Designing a minibinder for a bacterial GTP-binding protein

The target is a bacterial GTP-binding protein, or possibly one domain of it: MTLEKHDLVHEFPEYRERIHTLKTQDAHFARLFAEYHELDHEIRRVEQELETPSDAVVEQLKQRRVRLKDELYRLLQAA

The starting minibinder is: GEEESEEEFEKMEEAYDYALEMYFIAKEKDEELAEEIKPILYEAMTSPSLESAREHAKILYYQAAENEEIRDEIEEIYEELLELANQ

Predicted starting complex, target first:
């Protein structure tokens, strides 16, 4: 099984420069950026079996990752 | 120009990925410590430069390493973080 990073730059490569600008200049974006990458790293640890939470917790983590990604995308489009 | 900026951004991503790895190892062993160092992790992730990202990741290492068991697990990651700037 291939463990894929879902870091924001790989998800939205056309916004790479804008991502770096916003993560350093916009407090709201910066917080969501950090939360997204923290969450993505946690999910990767679960997929590598380094953490073994319940299936319900795993689903909650993945749903939150989707919600954070959608909000970050909205901010990138508006910027 | 642009190729150099891409390389710096990639190194910055590596730096905070090391910080993330150290953070989660710390969290597994001591959740209260992890909550104390989480703001430092976030500073590393949102730093404007490689130097600043590395500095925050180093601070995170030293605070997590107060617990010897955690230190033993993250020391190699820290050494890789130090090598990042020497490339």
């Amino acid at each position: 099984m291939t463990l894929e990073k879902h870091d924001l730059v790989h998800e939205f490569p056309e916004y790479r420069e804008r991502i770096h600008t916003l993560k350093t200049q916009d407090a709201h974006f910066a917080r969501l950026f950090a939360e997204y990458h923290e969450l993505d790293h946690e999910i990767r640890r679960v997929e590598q079996e380094l953490e073994t939470p319940s299936d319900a917790v795993v689903e909650q983590l993945k749903q939150r990752r989707v919600r954070l990604k959608d909000e970050l995308y909205r901010l990138l489009q508006a910027a | 120009g642009e190729e150099e900026s891409e390389e710096e951004f990639e190194k910055m991503e590596e730096a905070y990925d090391y910080a993330l790895e150290m953070y989660f190892i710390a969290k597994e062993k001591d959740e209260e410590l992890a909550e104390e160092i989480k703001p430092i992790l976030y500073e590393a992730m949102t730093s404007p430069s490689l130097e600043s990202a590395r500095e925050h990741a180093k601070i995170l290492y030293y605070q997590a390493a107060e617990n010897e068991e955690i230190r033993d697990e993250i020391e190699e990651i820290y050494e890789e973080l130090l090598e990042l700037a020497n490339q």

All structures and effects on binding here are computed predictions, with no experimental measurements behind them.

What happens when the binder's leucine 20, in its first helix, changes to methionine? Predicted affinity holds steady, and the starting design remains the baseline. Methionine lies against the target's His37, Glu38 and His41, just as leucine does. Salt bridges to the target's Arg16 and Arg44 disappear elsewhere at no evident cost, and a similarly sized hydrophobic side chain seems an adequate substitute.

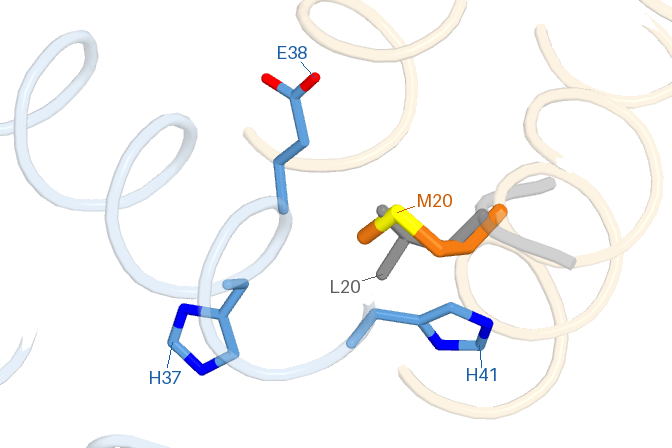
Leucine 20 to methionine near the target's His37, Glu38 and His41, with the old side chain gray, the new one orange and target residues blue. These views use one predicted model apiece and draw its polar contacts as dashes; the text counts only contacts that most of the models share.

What about changing leucine 20 to serine? Predicted affinity falls. Serine hydrogen-bonds to the target's His37 but gives up leucine's packing against His37, Glu38 and His41. A small polar group probably leaves this surface underfilled, and new salt bridges to the target's Arg16 do not make up the difference.

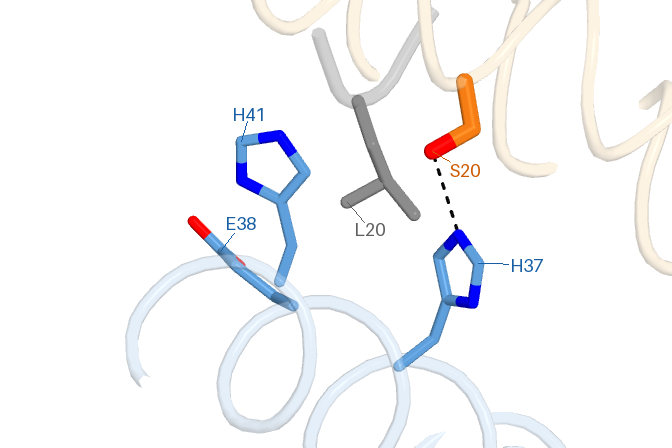
Leucine 20 to serine, with the target's His37, Glu38 and His41.

How does phenylalanine 24 to tyrosine, further along the helix, fare? It is predicted to be very harmful. The ring still rests on the target's Glu38, His41, Glu42 and Arg45, and adds hydrogen bonds to Glu42 and the backbone of Glu38. These contacts do not explain the loss, though the hydroxyl may be costly to strip of water or to accommodate.

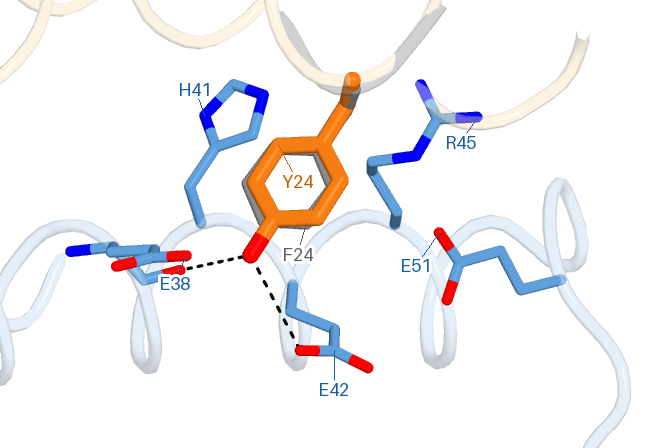
Phenylalanine 24 to tyrosine, with the target's Glu38, His41, Glu42, Arg45 and Glu51.

Does changing the neighboring tyrosine 23 to serine matter? Predicted affinity falls steeply. Tyrosine only grazes the target's Glu38, and serine makes no lasting contact. However, the binder's Lys38 and Tyr42 both lose their polar bonds to that glutamate, suggesting that the ring helps position other binding residues.

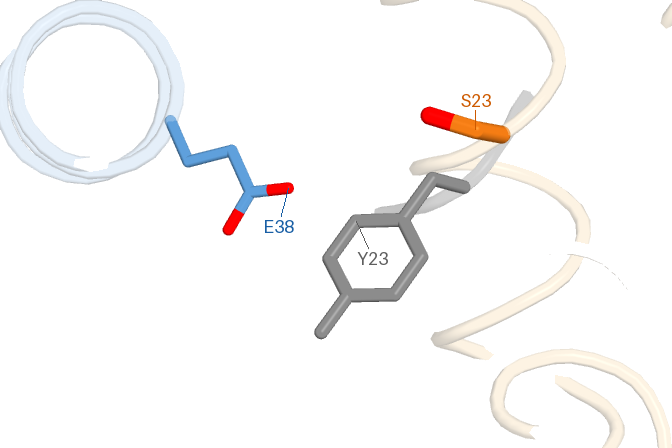
Tyrosine 23 to serine, with the target's Glu38.

In the binder's second helix, what does threonine 46 to valine do? The mutation is predicted to be harmless, but brings no gain and is not kept. Both residues sit against the target's Ala30. They have nearly the same branched shape, so threonine's hydroxyl appears dispensable.

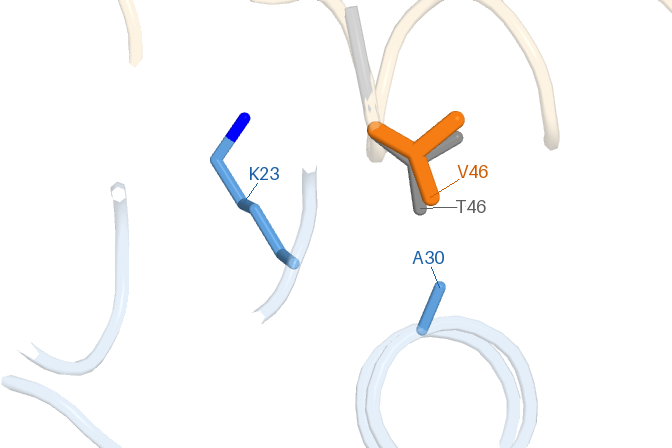
Threonine 46 to valine, with the target's Lys23 and Ala30.

Back in the first helix, what follows from tyrosine 16 to isoleucine? Predicted affinity is about the same. Tyrosine lies against the target's Phe33 and His37, whereas isoleucine merely brushes its Lys23. The aromatic packing apparently contributes less than its appearance suggests.

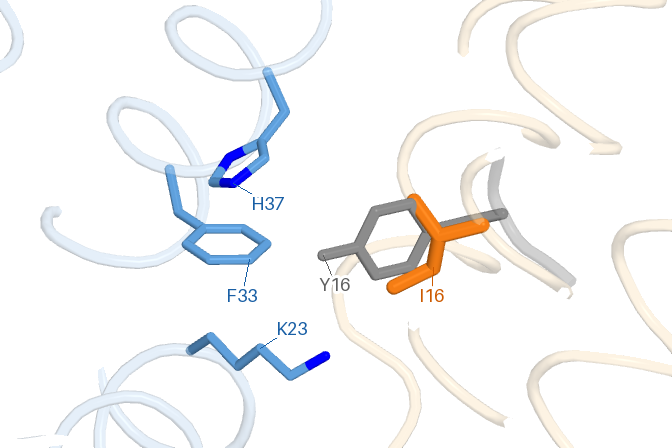
Tyrosine 16 to isoleucine, with the target's Lys23, Phe33 and His37.

How does the binder respond to lysine 38 to methionine, in the second helix? This mutation is predicted to be severely harmful. Lysine forms a salt bridge with the target's Glu38, and the mutant cannot be placed reliably on the target. Methionine has similar reach but no charge, which points to the polar partnership as the important feature.

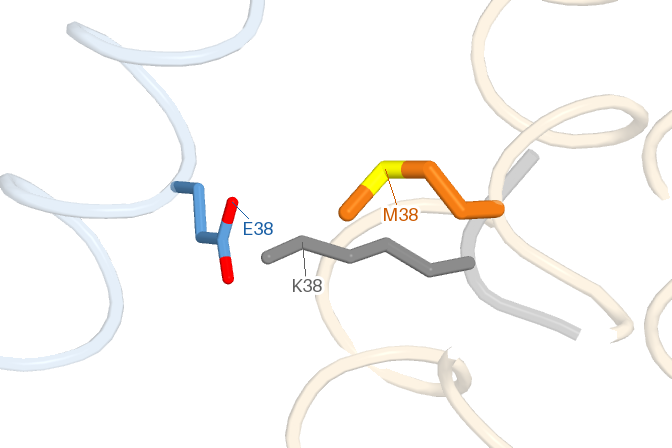
Lysine 38 to methionine, with the target's Glu38.

What is the effect of phenylalanine 24 to methionine? Predicted affinity falls, though less than with tyrosine. Methionine keeps the packing with the target's His41 and Glu42 but loses it with Glu38 and Arg45. A flexible hydrophobic chain seems to cover only part of the surface that the flat ring spans.

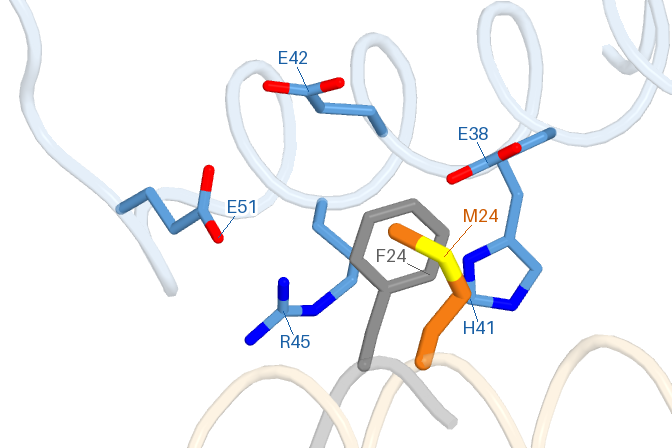
Phenylalanine 24 to methionine, with the target's Glu38, His41, Glu42, Arg45 and Glu51.

And lysine 38 to tyrosine? It is predicted to be harmful, although milder than methionine at this position. Tyrosine leans on the target's Glu38 and hydrogen-bonds to it, while the binder's Tyr42 loses its own bond to that residue. A neutral hydrogen bond donor may be only a partial substitute for a positive charge.

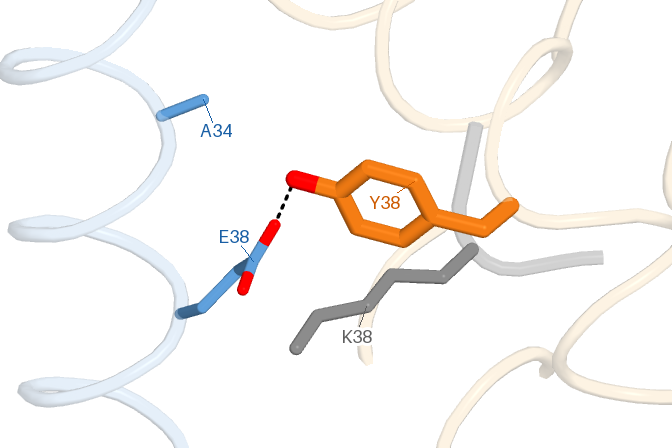
Lysine 38 to tyrosine, with the target's Ala34 and Glu38.

One turn along the second helix, what comes of tyrosine 42 to lysine? There is a large fall in predicted affinity. Tyrosine covers the target's Ala34 and Glu35 and hydrogen-bonds to its Glu38, whereas lysine finds no stable partner despite the nearby acids. The ring's shape and the placement of its hydroxyl probably matter more here than charge.

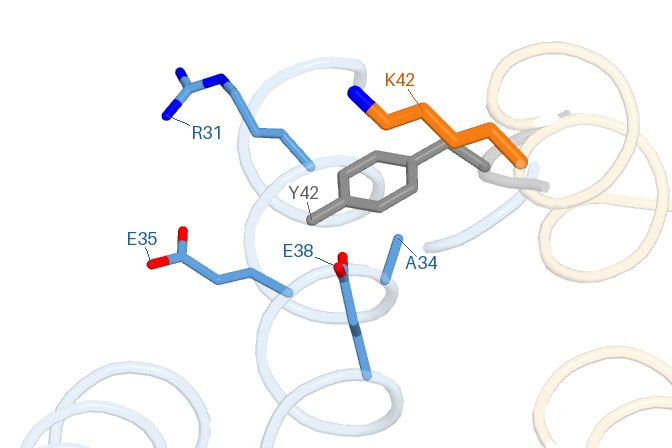
Tyrosine 42 to lysine, with the target's Arg31, Ala34, Glu35 and Glu38.

What if glutamate 21, in the binder's first helix, changes to leucine? Predicted affinity falls sharply. Glutamate has only a glancing contact with the target's His41, yet the mutant has no dependable binding arrangement. So faint a contact does not account for the result, though a negative charge near the target's Arg45 might help.

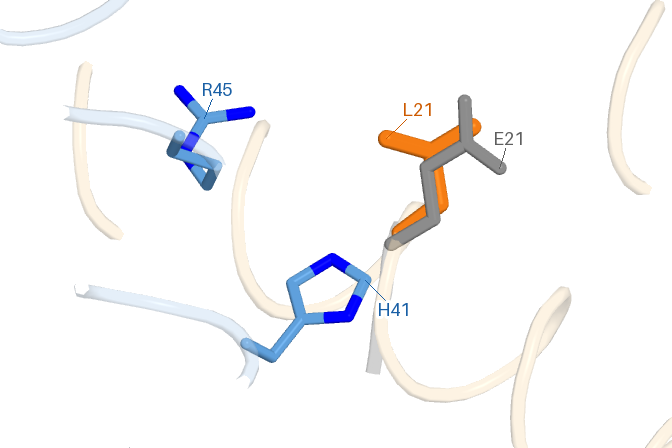
Glutamate 21 to leucine, with the mutant overlaid on the baseline's pose and the target's His41 and Arg45 drawn.

How does glutamate 21 to proline compare? This too is predicted to be very harmful. Again the model cannot settle on a complex, so there are no trustworthy contacts to compare with glutamate's light touch on the target's His41. Proline may distort the helix, but leucine suits helices and fares badly too, so losing glutamate could itself be costly.

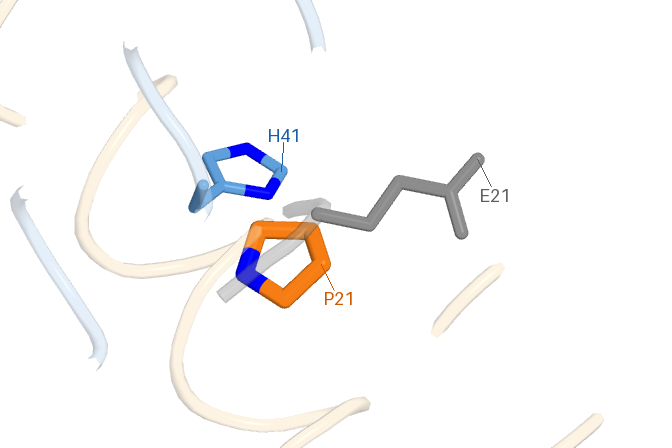
Glutamate 21 to proline, with the target's His41.

Where does phenylalanine 24 to asparagine lead? Predicted affinity falls a long way. The ring that spans the target's Glu38, His41, Glu42 and Arg45 is gone, and the mutant's placement becomes uncertain. Together with tyrosine and methionine, this suggests that the site prefers a broad nonpolar side chain, despite the charged residues lining it.

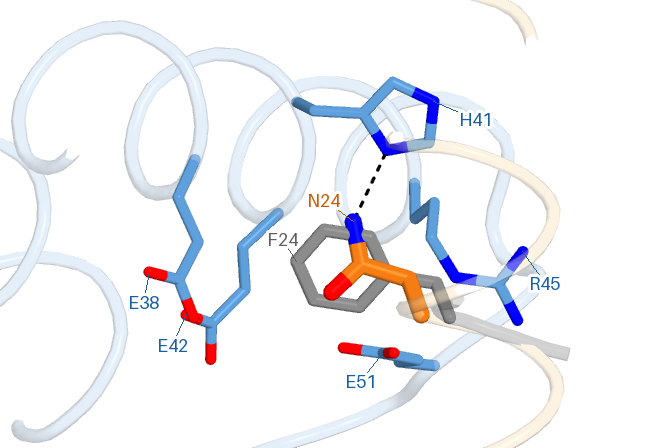
Phenylalanine 24 to asparagine, with the target's Glu38, His41, Glu42, Arg45 and Glu51.

Near the start of the first helix, what does glutamate 6 to aspartate change? It is predicted to be harmless, and the starting design is still the baseline. The shorter acid keeps the salt bridge with the target's Arg16 but no longer packs against it, so that extra packing seems to count for little.

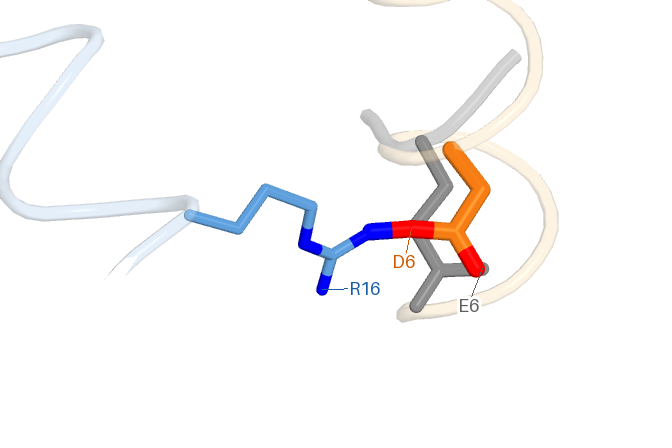
Glutamate 6 to aspartate, with the target's Arg16.

What about glutamate 4 to isoleucine, in the binder's N-terminal loop? Predicted affinity rises, and this mutant becomes the baseline. Glutamate has no persistent partner, whereas isoleucine settles against the target's His20 and makes a backbone hydrogen bond with its Arg16. The hydrophobic side chain plausibly anchors a loose end. Elsewhere, the binder's Phe9 gains packing on the target's Val9, and its Ser47 gains a backbone hydrogen bond with the target's Lys23. The gain comes even though the binder's Glu6 loses its salt bridge.

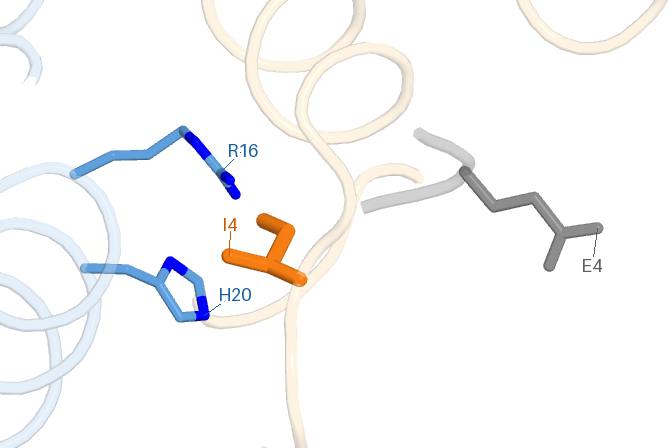
Glutamate 4 to isoleucine, with the earlier binder overlaid on the mutant's pose and the target's Arg16 and His20 drawn.

With Ile4 in place, how does methionine 12 to glutamate, in the first helix, fare? It is predicted to be helpful, and the baseline now carries both mutations. Methionine simply rests on the target's His20. Glutamate preserves that packing while adding a hydrogen bond to the histidine and a salt bridge to the target's Lys23. Its carbon stem and acidic tip both appear to find a use.

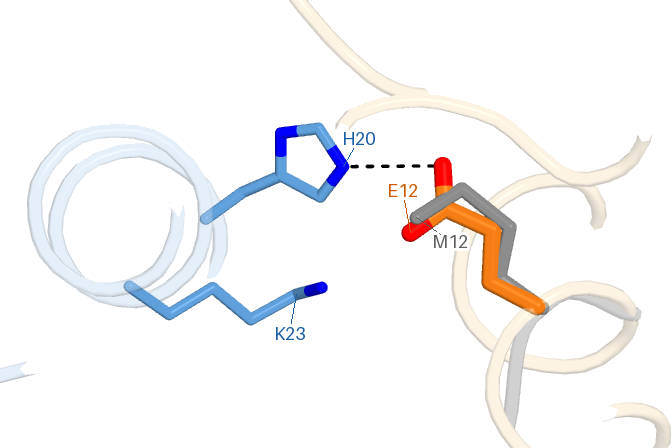
Methionine 12 to glutamate, with the target's His20 and Lys23.

In the loop after the second helix, what does serine 47 to alanine do? Predicted affinity hardly moves, so serine stays. The hydrogen bond to the target's Lys23 survives, as befits a bond made through the backbone. The binder's Pro48 loses a backbone hydrogen bond with the target's His20, without apparent penalty.

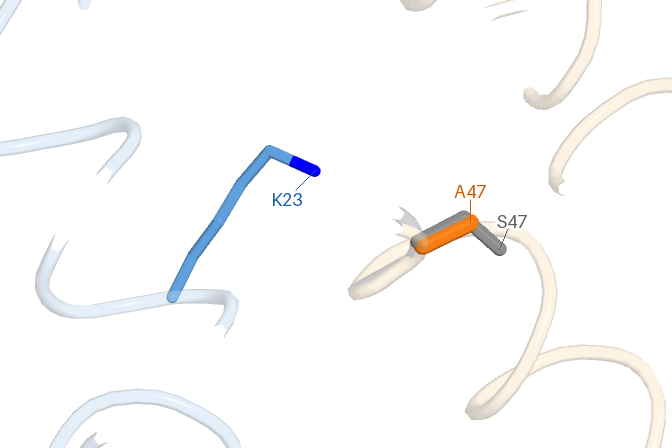
Serine 47 to alanine, with the target's Lys23.

Does serine 5 to threonine, in the N-terminal loop, make a difference? The mutation is predicted to be neutral and is not carried forward. Either residue only skims the target's Arg16, so the added methyl group probably has little to engage.

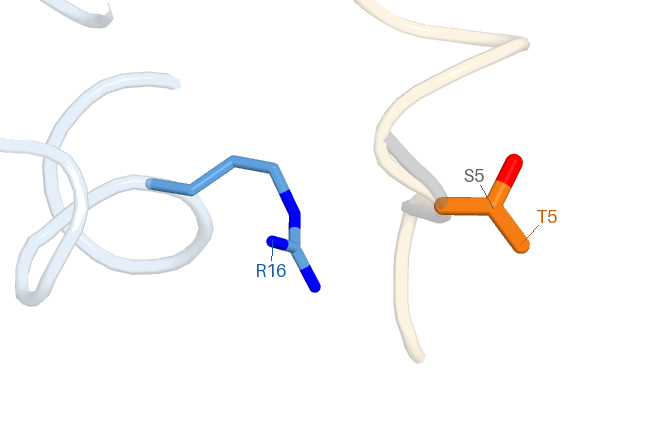
Serine 5 to threonine, with the target's Arg16.

What happens with leucine 20 to tyrosine on this baseline? Predicted affinity falls heavily. Tyrosine touches the target's Glu38 and His41 as leucine does, but its neighbors lose contacts. The binder's Phe24 comes away from the target's His41, and its Tyr42 loses both packing on the target's Glu35 and the hydrogen bond to Glu38. The ring is probably too bulky for a place where methionine fits and serine is too small.

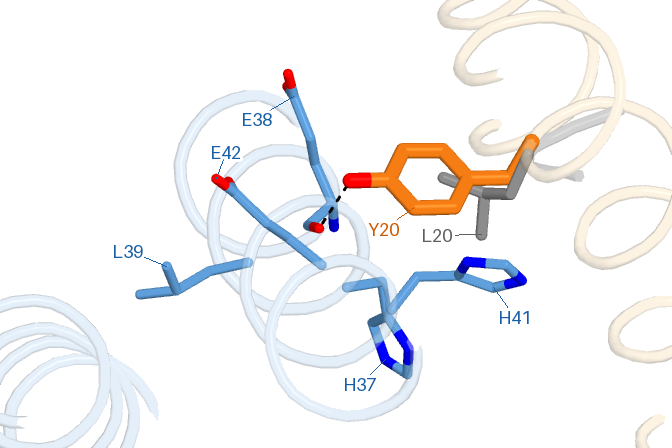
Leucine 20 to tyrosine, with the target's His37, Glu38, Leu39, His41 and Glu42.

The best design overall carries glutamate 4 to isoleucine and methionine 12 to glutamate, and has a confidently modelled interface and higher predicted affinity than the start. Its sequence is: GEEISEEEFEKEEEAYDYALEMYFIAKEKDEELAEEIKPILYEAMTSPSLESAREHAKILYYQAAENEEIRDEIEEIYEELLELANQ

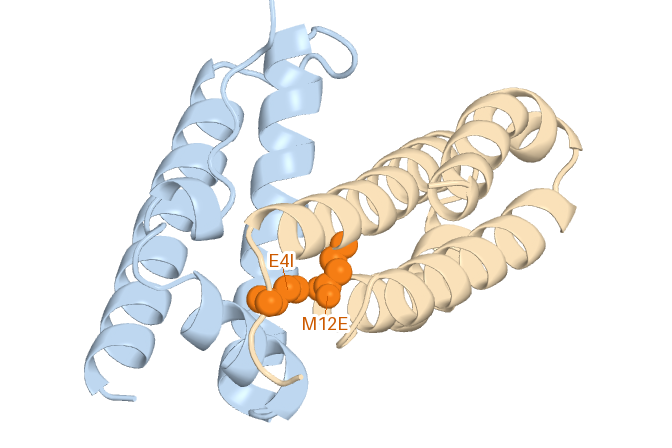
The final complex, with the target pale blue, the binder pale orange and side chains that differ from the start shown as orange spheres.

Around the target's Glu38 and His41, the predictions favor a close fit: a medium-sized hydrophobic residue at binder position 20, phenylalanine at 24, a positively charged lysine at 38 and tyrosine at 42. They also favor keeping the binder's Tyr23 and Glu21, although these make little direct contact. Around the target's Arg16, His20 and Lys23, they favor hydrophobic isoleucine at binder position 4 and an acid at 12 that reaches both the histidine and the lysine. Binder positions 5, 6, 16, 46 and 47 tolerate the substitutions tried.

The changes predicted to weaken binding, and so best avoided, are a very small or bulky residue at binder position 20, a polar group or loss of the ring at 24, loss of the charge at 21 or 38, and replacement of the tyrosine ring at 23 or 42. A new hydrogen bond is not enough by itself, and the predictions favor one that leaves the surrounding packing intact and uses a side chain suited to its site.